# Mutating a minibinder against the copper chaperone PCu(A)C

The target is the copper chaperone PCu(A)C from Alphaproteobacteria.

Target sequence: MTERSMMTTRRTLGIGLAALALTPGVAGAHEPRRGPNGGQKVDIGQNHGELVAQGGTLRLFLFDGADRPLPAAGASAQAVVLAGGRQATVALTPAGANVLAGSGDFTAARGMRAVVTLTLPNQRPVQARFTPMDQD

Starting binder sequence: QDDDDDDDEEFERELRKFKKNLQKQLRLIMKQMEKNGSANSEEAQEEFESYRENFEELFEEAKEYMKEYRKKRKQQ

Predicted starting complex, target first:
């Protein structure tokens, strides 16, 4: 291993190599990966979130730590989005089952970035970064 | 200096709007933490600093992203 993989880097090119970890610990719910709805699934707080971006719409699917759908009722989120040379803020509100959804002045495109701040009922806000179009 | 002053002002204006929006989001997060009565713990302060760092990184990425977008537009 090079010095760089040693520990300067949680953004070290997690280009799936670590996500392909072959360890007994399973490259499970704690690694960024394609989610069941075609988006990017990441850790957010003690839970998991999958962000799907289409056109000017975001959908955030909520899962608990055991990857079971987590009800979205009573939750809310805010997404700050960079896409196509634009920035937008998107409010995500309950849209049924385990989904928070919203629309904004952006168009989903490769290279887009989002920071989502999620507030579950009676919990402190938690935050995660997403690159929902870059899951090659 | 250069003939690019109008473009530079628009770029700076967009960055200022983005920075203000990030600061607004941080204030909203702080208010939520205060309402929960947890804003004074060491854990809450560390969480708030992590939110701040995430937004600062996003702001730096925005600066680079917008600079590259403007360069390509001018070269075309």
């Amino acid at each position: 291993m090079t010095e760089r993989s040693m520990m300067t880097t949680r953004r070290t090119l997690g280009i799936g190599l670590a996500a392909l970890a072959l360890t007994p610990g399973v490259a499970g719910a704690h690694e960024p990966r394609r989610g069941p709805n075609g988006g990017q699934k990441v850790d957010i707080g003690q839970n998991h979130g999958e962000l799907v971006a289409q056109g000017g719409t975001l959908r955030l699917f909520l899962f608990d730590g055991a990857d079971r759908p987590l009800p979205a009722a009573g939750a809310s989120a805010q997404a700050v989005v960079l896409a196509g040379g634009r920035q937008a803020t998107v409010a995500l509100t309950p849209a049924g089952a385990n989904v928070l959804a919203g629309s904004g002045d952006f168009t989903a495109a490769r290279g887009m970035r989002a920071v989502v701040t999620l507030t579950l009922p009676n919990q402190r806000p938690v935050q995660a970064r997403f690159t929902p179009m870059d899951q090659d | 200096q250069d003939d690019d002053d109008d473009d530079d002002e628009e770029f700076e204006r967009e960055l200022r709007k983005f920075k203000k929006n990030l600061q607004k989001q941080l204030r909203l997060i702080m208010k939520q933490m205060e309402k929960n009565g947890s804003a004074n713990s060491e854990e809450a302060q560390e969480e708030f600093e992590s939110y701040r760092e995430n937004f600062e990184e996003l702001f730096e990425e925005a600066k680079e992203y917008m600079k590259e977008y403007r360069k390509k537009r001018k070269q075309q």

Nothing here was measured: all structures and effects on binding are computed predictions.

## 1. Ala62Tyr

Following Ala62Tyr, in the binder's second helix, the complex shows greatly improved predicted binding. Alanine touches only target Leu82, whereas tyrosine also reaches target Gln87, and binder Phe55 now meets target Val80. The ring probably covers these strand residues more fully. This variant becomes the baseline, the design on which further mutations are made.

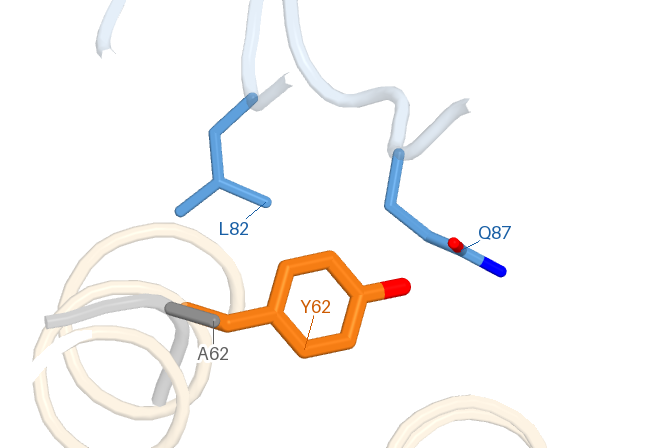
Ala62Tyr beside target Leu82 and Gln87, with the old side chain gray, the new one orange and target residues blue. Dashes in these pictures mark polar contacts in a single prediction; the text counts only contacts that most of the models share.

## 2. Phe18Tyr, Leu22His, Asn54Ala

This variant is predicted to lower affinity sharply. In the baseline's first helix, Phe18 covers target Val80, Leu82 and Gln87, and Leu22 touches Val80; in the second, Asn54 hydrogen-bonds to target Gln127. Added polarity over a hydrophobic patch could hurt, but the variant cannot be placed reliably, so the cause is uncertain.

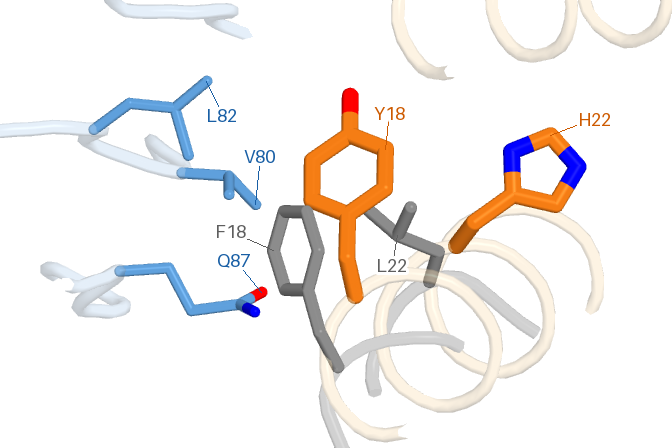
Phe18Tyr and Leu22His with target Val80, Leu82 and Gln87.

## 3. Leu22Met, Ile29Ala, Tyr51Phe

It seems from the model that this variant binds less strongly than the baseline. In the first helix, Met22 loses leucine's hold on target Val80, and Ala29 gives up target Thr117, only grazing Pro125. In the second, Phe51 still lies against target Val126 and Gln127 but cannot hydrogen-bond to the Pro125 backbone. Any of these losses could contribute.

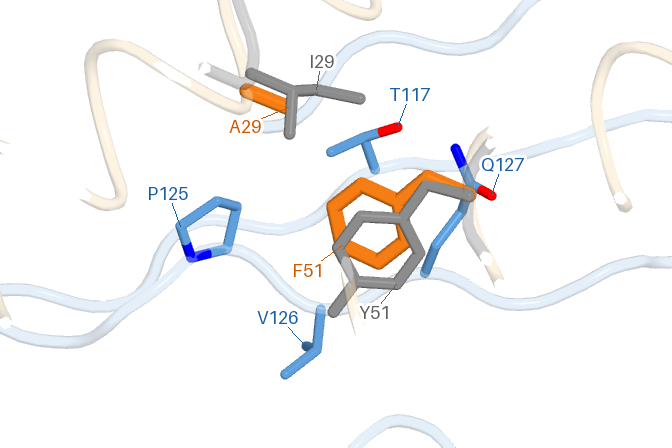
Tyr51Phe and Ile29Ala with target Thr117, Pro125, Val126 and Gln127.

## 4. Asn36Ser, Glu47Tyr, Tyr51Ala

Together, these changes decrease the binder's predicted affinity. Position 36, in the first helix, makes little contact either way. In the second, Tyr47 rests against target Arg124 without glutamate's salt bridge, and Ala51 only brushes target Gln127. Lost charge pairing and lost ring surface are both plausible causes.

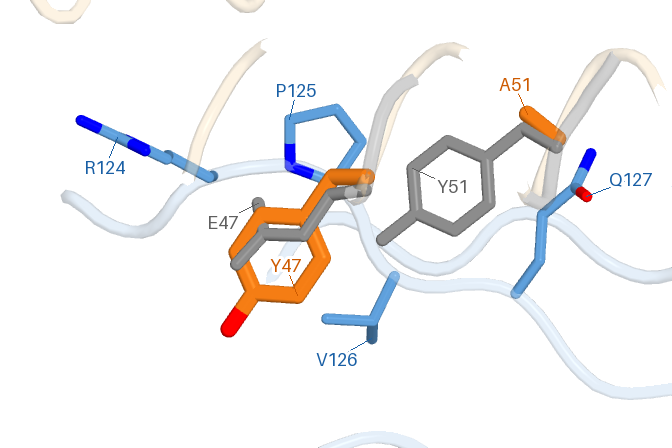
Glu47Tyr and Tyr51Ala with target Arg124, Pro125, Val126 and Gln127.

## 5. Tyr51Leu

The model says Tyr51Leu greatly weakens the interface. Leucine keeps target Gln127 but loses Val126 and the hydrogen bond to Pro125. The binder shifts, and its Met33 and Phe55 lose contacts too. A branched side chain apparently substitutes poorly for a flat ring here.

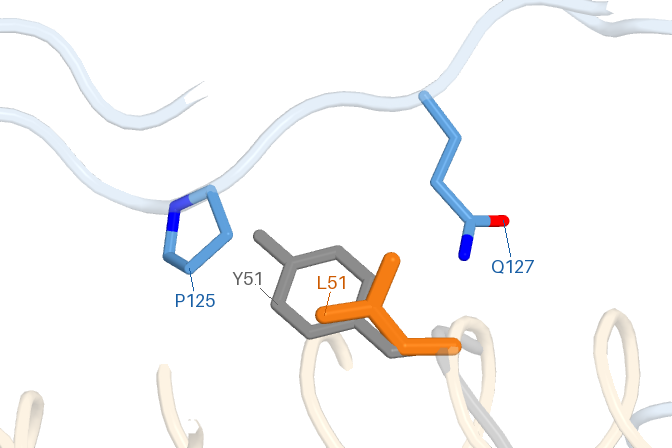
Tyr51Leu with target Pro125 and Gln127, the old binder overlaid on the new pose.

## 6. Phe18Leu

Relative to the baseline, Phe18Leu leaves the predicted association about the same. Leucine loses target Val80 but keeps Leu82 and Gln87, and binder residues 14 and 18 gain hydrogen bonds to Gln87. These may offset the smaller hydrophobic surface. The baseline keeps Phe18.

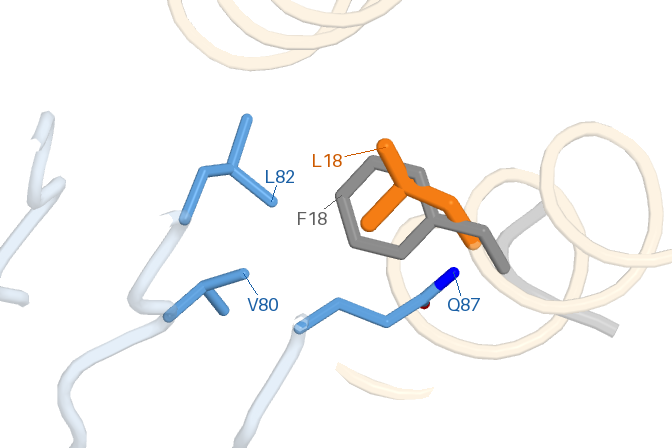
Phe18Leu with target Val80, Leu82 and Gln87.

## 7. Leu58Gln

Following Leu58Gln, the complex shows severely impaired binding in the model. Leu58, in the second helix, sits against target Val80, Leu82 and Val115. Glutamine retains only Val115 of these and hydrogen-bonds to target Gln127, which probably cannot repay leaving the hydrophobic patch poorly covered.

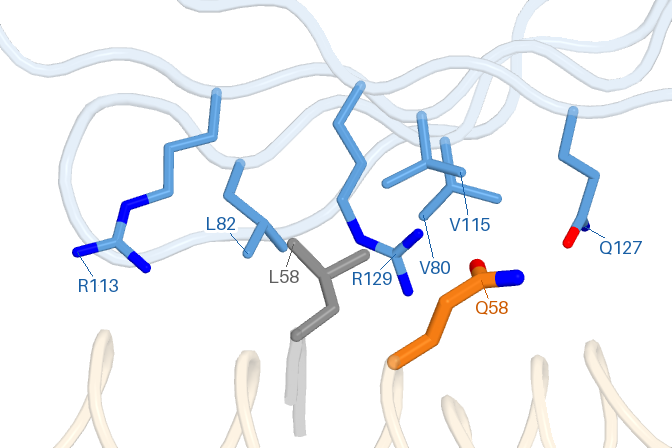
Leu58Gln with target Val80, Leu82, Val115 and Gln127.

## 8. Gln25Tyr

Variant Gln25Tyr is predicted to be strongly affinity-lowering. Glutamine, in the first helix, lightly touches target Gln78, Val80 and Thr89. Tyrosine presses against them, but binder Asn21 loses its hydrogen bond to Thr89. The ring may crowd its neighbors: more contact need not mean a better fit.

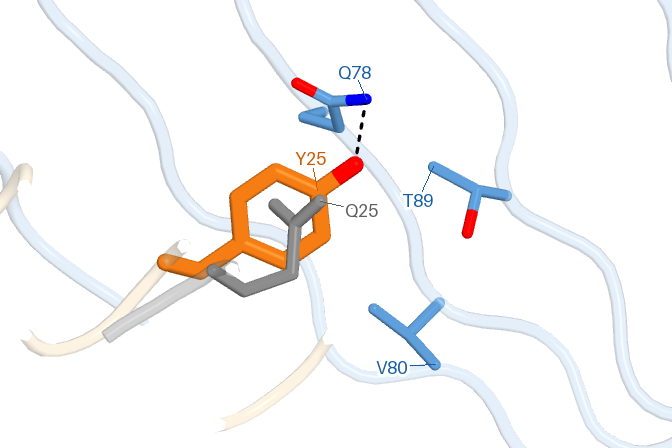
Gln25Tyr with target Gln78, Val80 and Thr89.

## 9. Asn21Lys, Glu61Gln, Tyr62Val

This variant appears to bind far less strongly than the computed baseline. Lys21 loses the hydrogen bond to target Thr89, and neutral Gln61, in the second helix, forfeits salt bridges to target Arg113 and Arg129. Val62 still touches target Leu82 and Gln87, but the binder shifts and first-helix contacts fall away. The individual effects cannot be separated.

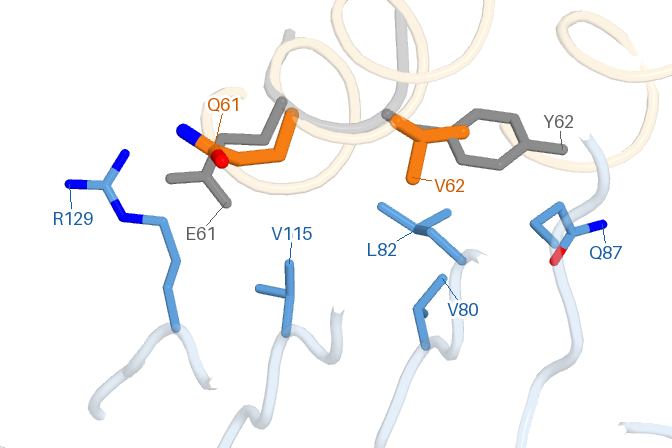
Glu61Gln and Tyr62Val with target Leu82, Gln87 and Arg129, the old binder overlaid on the new pose.

## 10. Glu47Asp

Within the binder, the Glu47Asp change decreases predicted affinity. The salt bridge to target Arg124 survives, so the local contacts do not explain the result. The shorter side chain may pull the binder slightly out of place, as its Gln32 and Tyr65 lose hydrogen bonds to target Thr119 and Gly84, respectively.

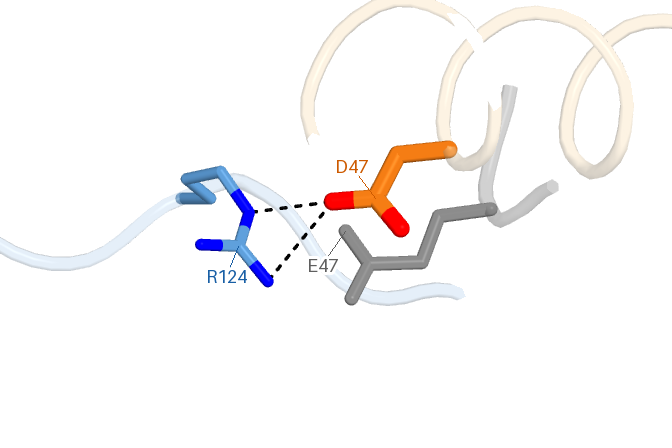
Glu47Asp with target Arg124.

## 11. Leu58Val

The model says Leu58Val weakens the interface considerably. Valine touches target Val115 and Arg129 but no longer Val80 or Leu82, and binder Phe55 loses Val80 and Val115. Hydrophobicity alone seems insufficient without leucine's reach.

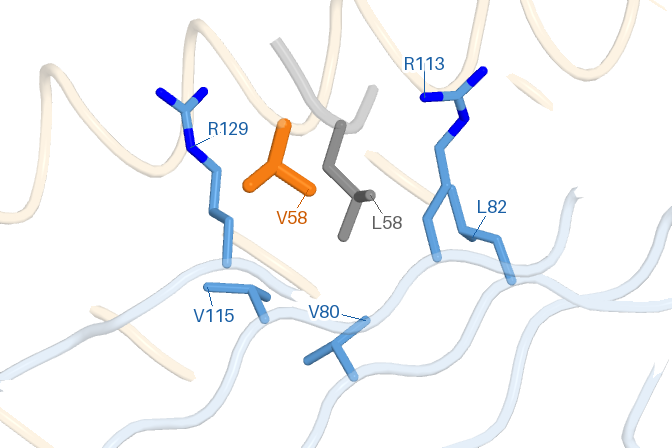
Leu58Val with target Val80, Leu82, Val115 and Arg129.

## 12. Tyr51Phe

Relative to the baseline, Tyr51Phe hardly alters the predicted association. The hydrogen bond to target Pro125 disappears while the ring stays against Val126 and Gln127, suggesting that the ring matters more than the hydroxyl. Variant 3's loss therefore probably involves Leu22Met or Ile29Ala. The baseline keeps Tyr51.

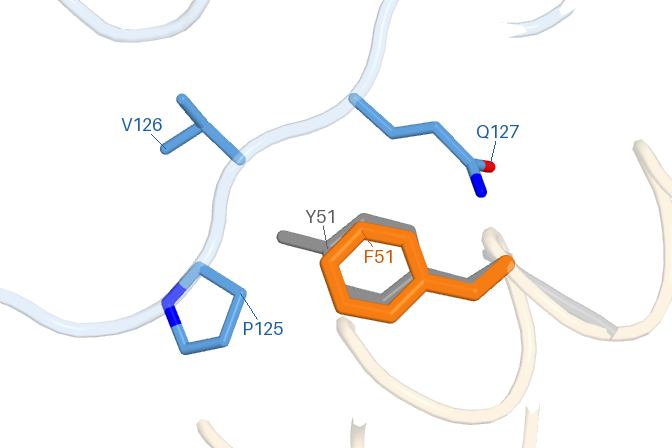
Tyr51Phe with target Pro125, Val126 and Gln127, the old binder overlaid on the new pose.

## 13. Asn36Ala, Tyr51His, Tyr65Met

Following these mutations, predicted binding is much impaired. Baseline Tyr65, in the second helix, lies over the target's Gly84–Gly85 loop and hydrogen-bonds to its backbone, which methionine's side chain is poorly equipped to do. Histidine offers a smaller, more polar ring at 51, and Asn36 has little contact to lose. With no dependable placement of the variant, explanations remain tentative.

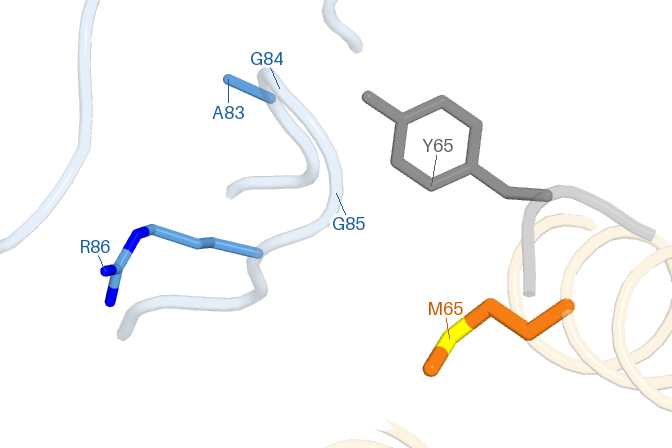
Tyr65Met with target Ala83, Gly84, Gly85 and Arg86, the variant overlaid on the earlier design's pose.

## 14. Phe18Arg, Ala44Asp, Leu58Met

This combination is predicted to lower affinity. Asp44, in the second helix, gains a salt bridge to target Arg124. However, Arg18 keeps only target Leu82, and Met58 leaves target Val80 while reaching Arg113 and Ala114. The binder shifts and its Leu22 also leaves Val80, so uncovering that valine may outweigh the new charge pair.

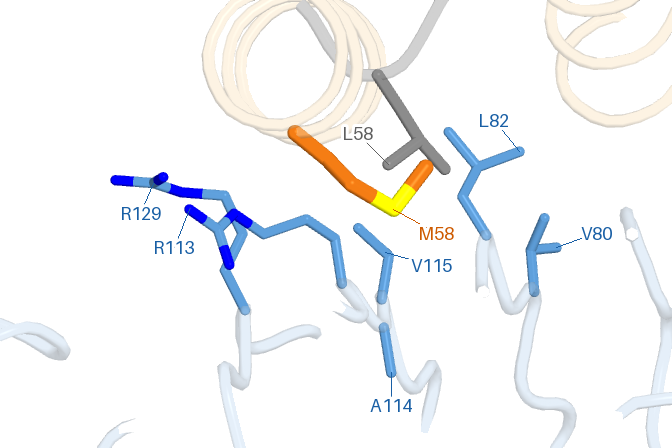
Leu58Met with target Val80, Leu82, Arg113, Ala114 and Val115.

## 15. Leu58Phe

It seems from the model that the Leu58Phe variant binds less strongly than the baseline. Phenylalanine keeps target Val80, Leu82 and Val115 and adds Arg113 and Ala114, yet binder Phe55, Tyr62 and Tyr65 all lose contacts. The ring is probably too bulky for its neighbors to stay seated.

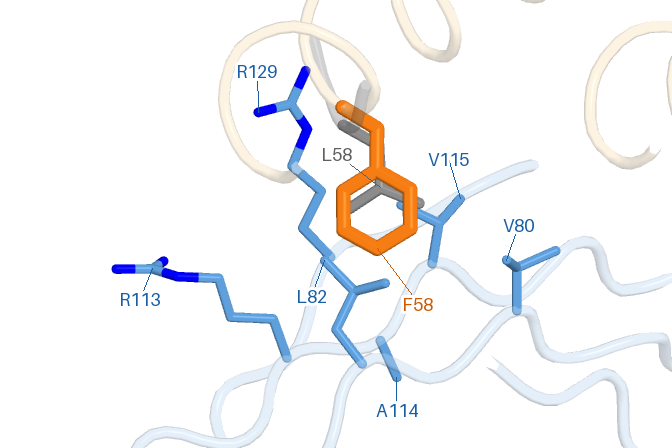
Leu58Phe with target Val80, Leu82, Arg113, Ala114 and Val115, the old binder overlaid on the new pose.

## 16. Phe18Tyr, Ile29Leu, Gln32Asp

These first-helix changes steeply decrease predicted affinity. In the baseline, Ile29 rests on target Thr117, while Gln32 hydrogen-bonds to target Thr119 and touches Pro125; aspartate may be too short to do likewise. As in variant 2, no trustworthy binding arrangement emerges. Both contain Phe18Tyr, which makes it suspect, though neither isolates it.

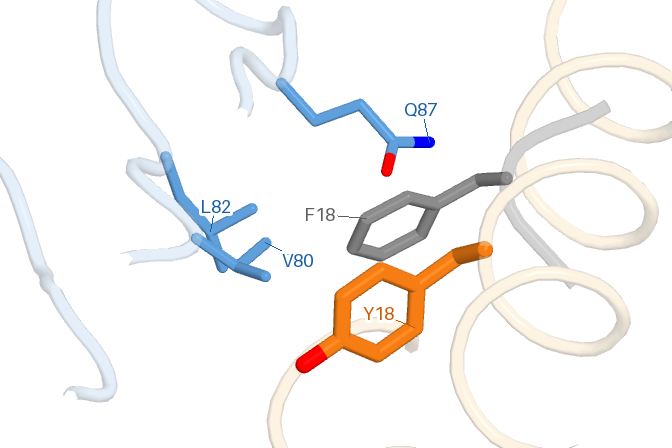
Phe18Tyr with target Val80, Leu82 and Gln87.

## 17. Asn36Leu, Ser38Thr, Glu47Ile

The model says this set weakens the interface. Leu36 makes fuller contact with target Asn122, Gln123 and Arg124, while position 38, in the binder's loop, still only skims Arg124. Ile47 touches that arginine but cannot pair with its charge, a plausible cost given that variant 4 also loses this salt bridge.

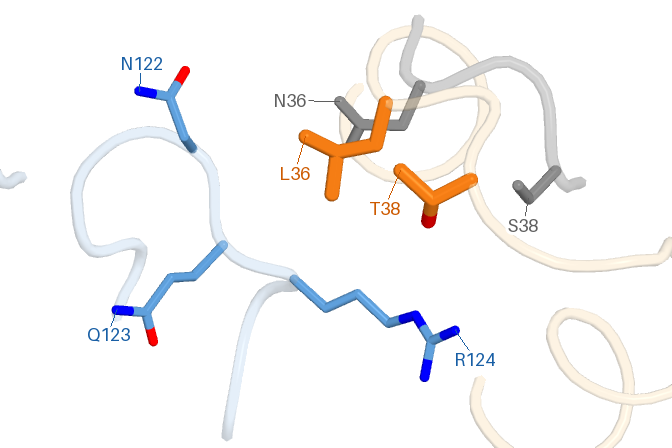
Asn36Leu and Ser38Thr with target Asn122, Gln123 and Arg124, the old binder overlaid on the new pose.

## 18. Glu14Lys, Met30Arg, Glu43Gln

Relative to the baseline, these mutations strengthen the predicted association. First-helix positions 14 and 30 make no lasting target contact before or after, and second-helix Gln43 gives up a salt bridge to target Arg124. Binder Asn36, Ala44 and Asn54 gain contacts with target Gln123, Arg124 and Arg129, respectively. The contacts offer no clear explanation, though all three mutations reduce the binder's net negative charge, which may help. This variant becomes the baseline.

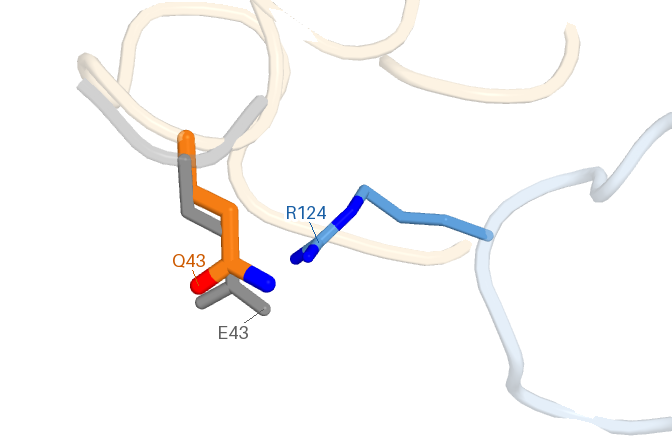
Glu43Gln with target Arg124.

## The resulting design

Variant 18 is the best overall, carrying Glu14Lys, Met30Arg, Glu43Gln and Ala62Tyr. Its interface is confidently modelled, and its predicted binding is far better than that of the starting design.

Final binder sequence: QDDDDDDDEEFERKLRKFKKNLQKQLRLIRKQMEKNGSANSEQAQEEFESYRENFEELFEEYKEYMKEYRKKRKQQ

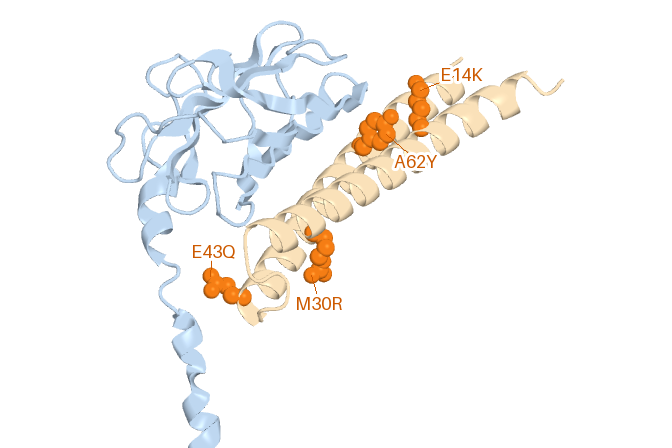
The final complex, with the target pale blue, the binder pale orange and side chains that differ from the start as orange spheres.

## What this target wants

The predictions favor closely fitted hydrophobic cover over target Val80, Leu82 and Val115, supplied by binder Phe18, Leu22, Phe55, Leu58 and Tyr62. Position 62 benefits from tyrosine over alanine, and 18 accepts phenylalanine or leucine. Position 58 prefers leucine to shorter, bulkier or polar replacements.

Against target Pro125, Val126 and Gln127, they favor tyrosine or phenylalanine at binder position 51. Beside target Arg124, position 47 does best with glutamate, whereas the acid at 43 appears dispensable.

The best design also keeps binder Asn21 at target Thr89, Ile29 at Thr117, Gln32 at Thr119, Glu61 at Arg113 and Tyr65 over the glycine loop. These are changed only in combinations, so their individual importance is less certain.

The predictions argue against uncovering the hydrophobic patch, removing the ring at 51, shortening Glu47, or adding a large ring at 25 or 58, where extra contact comes at the neighbors' expense.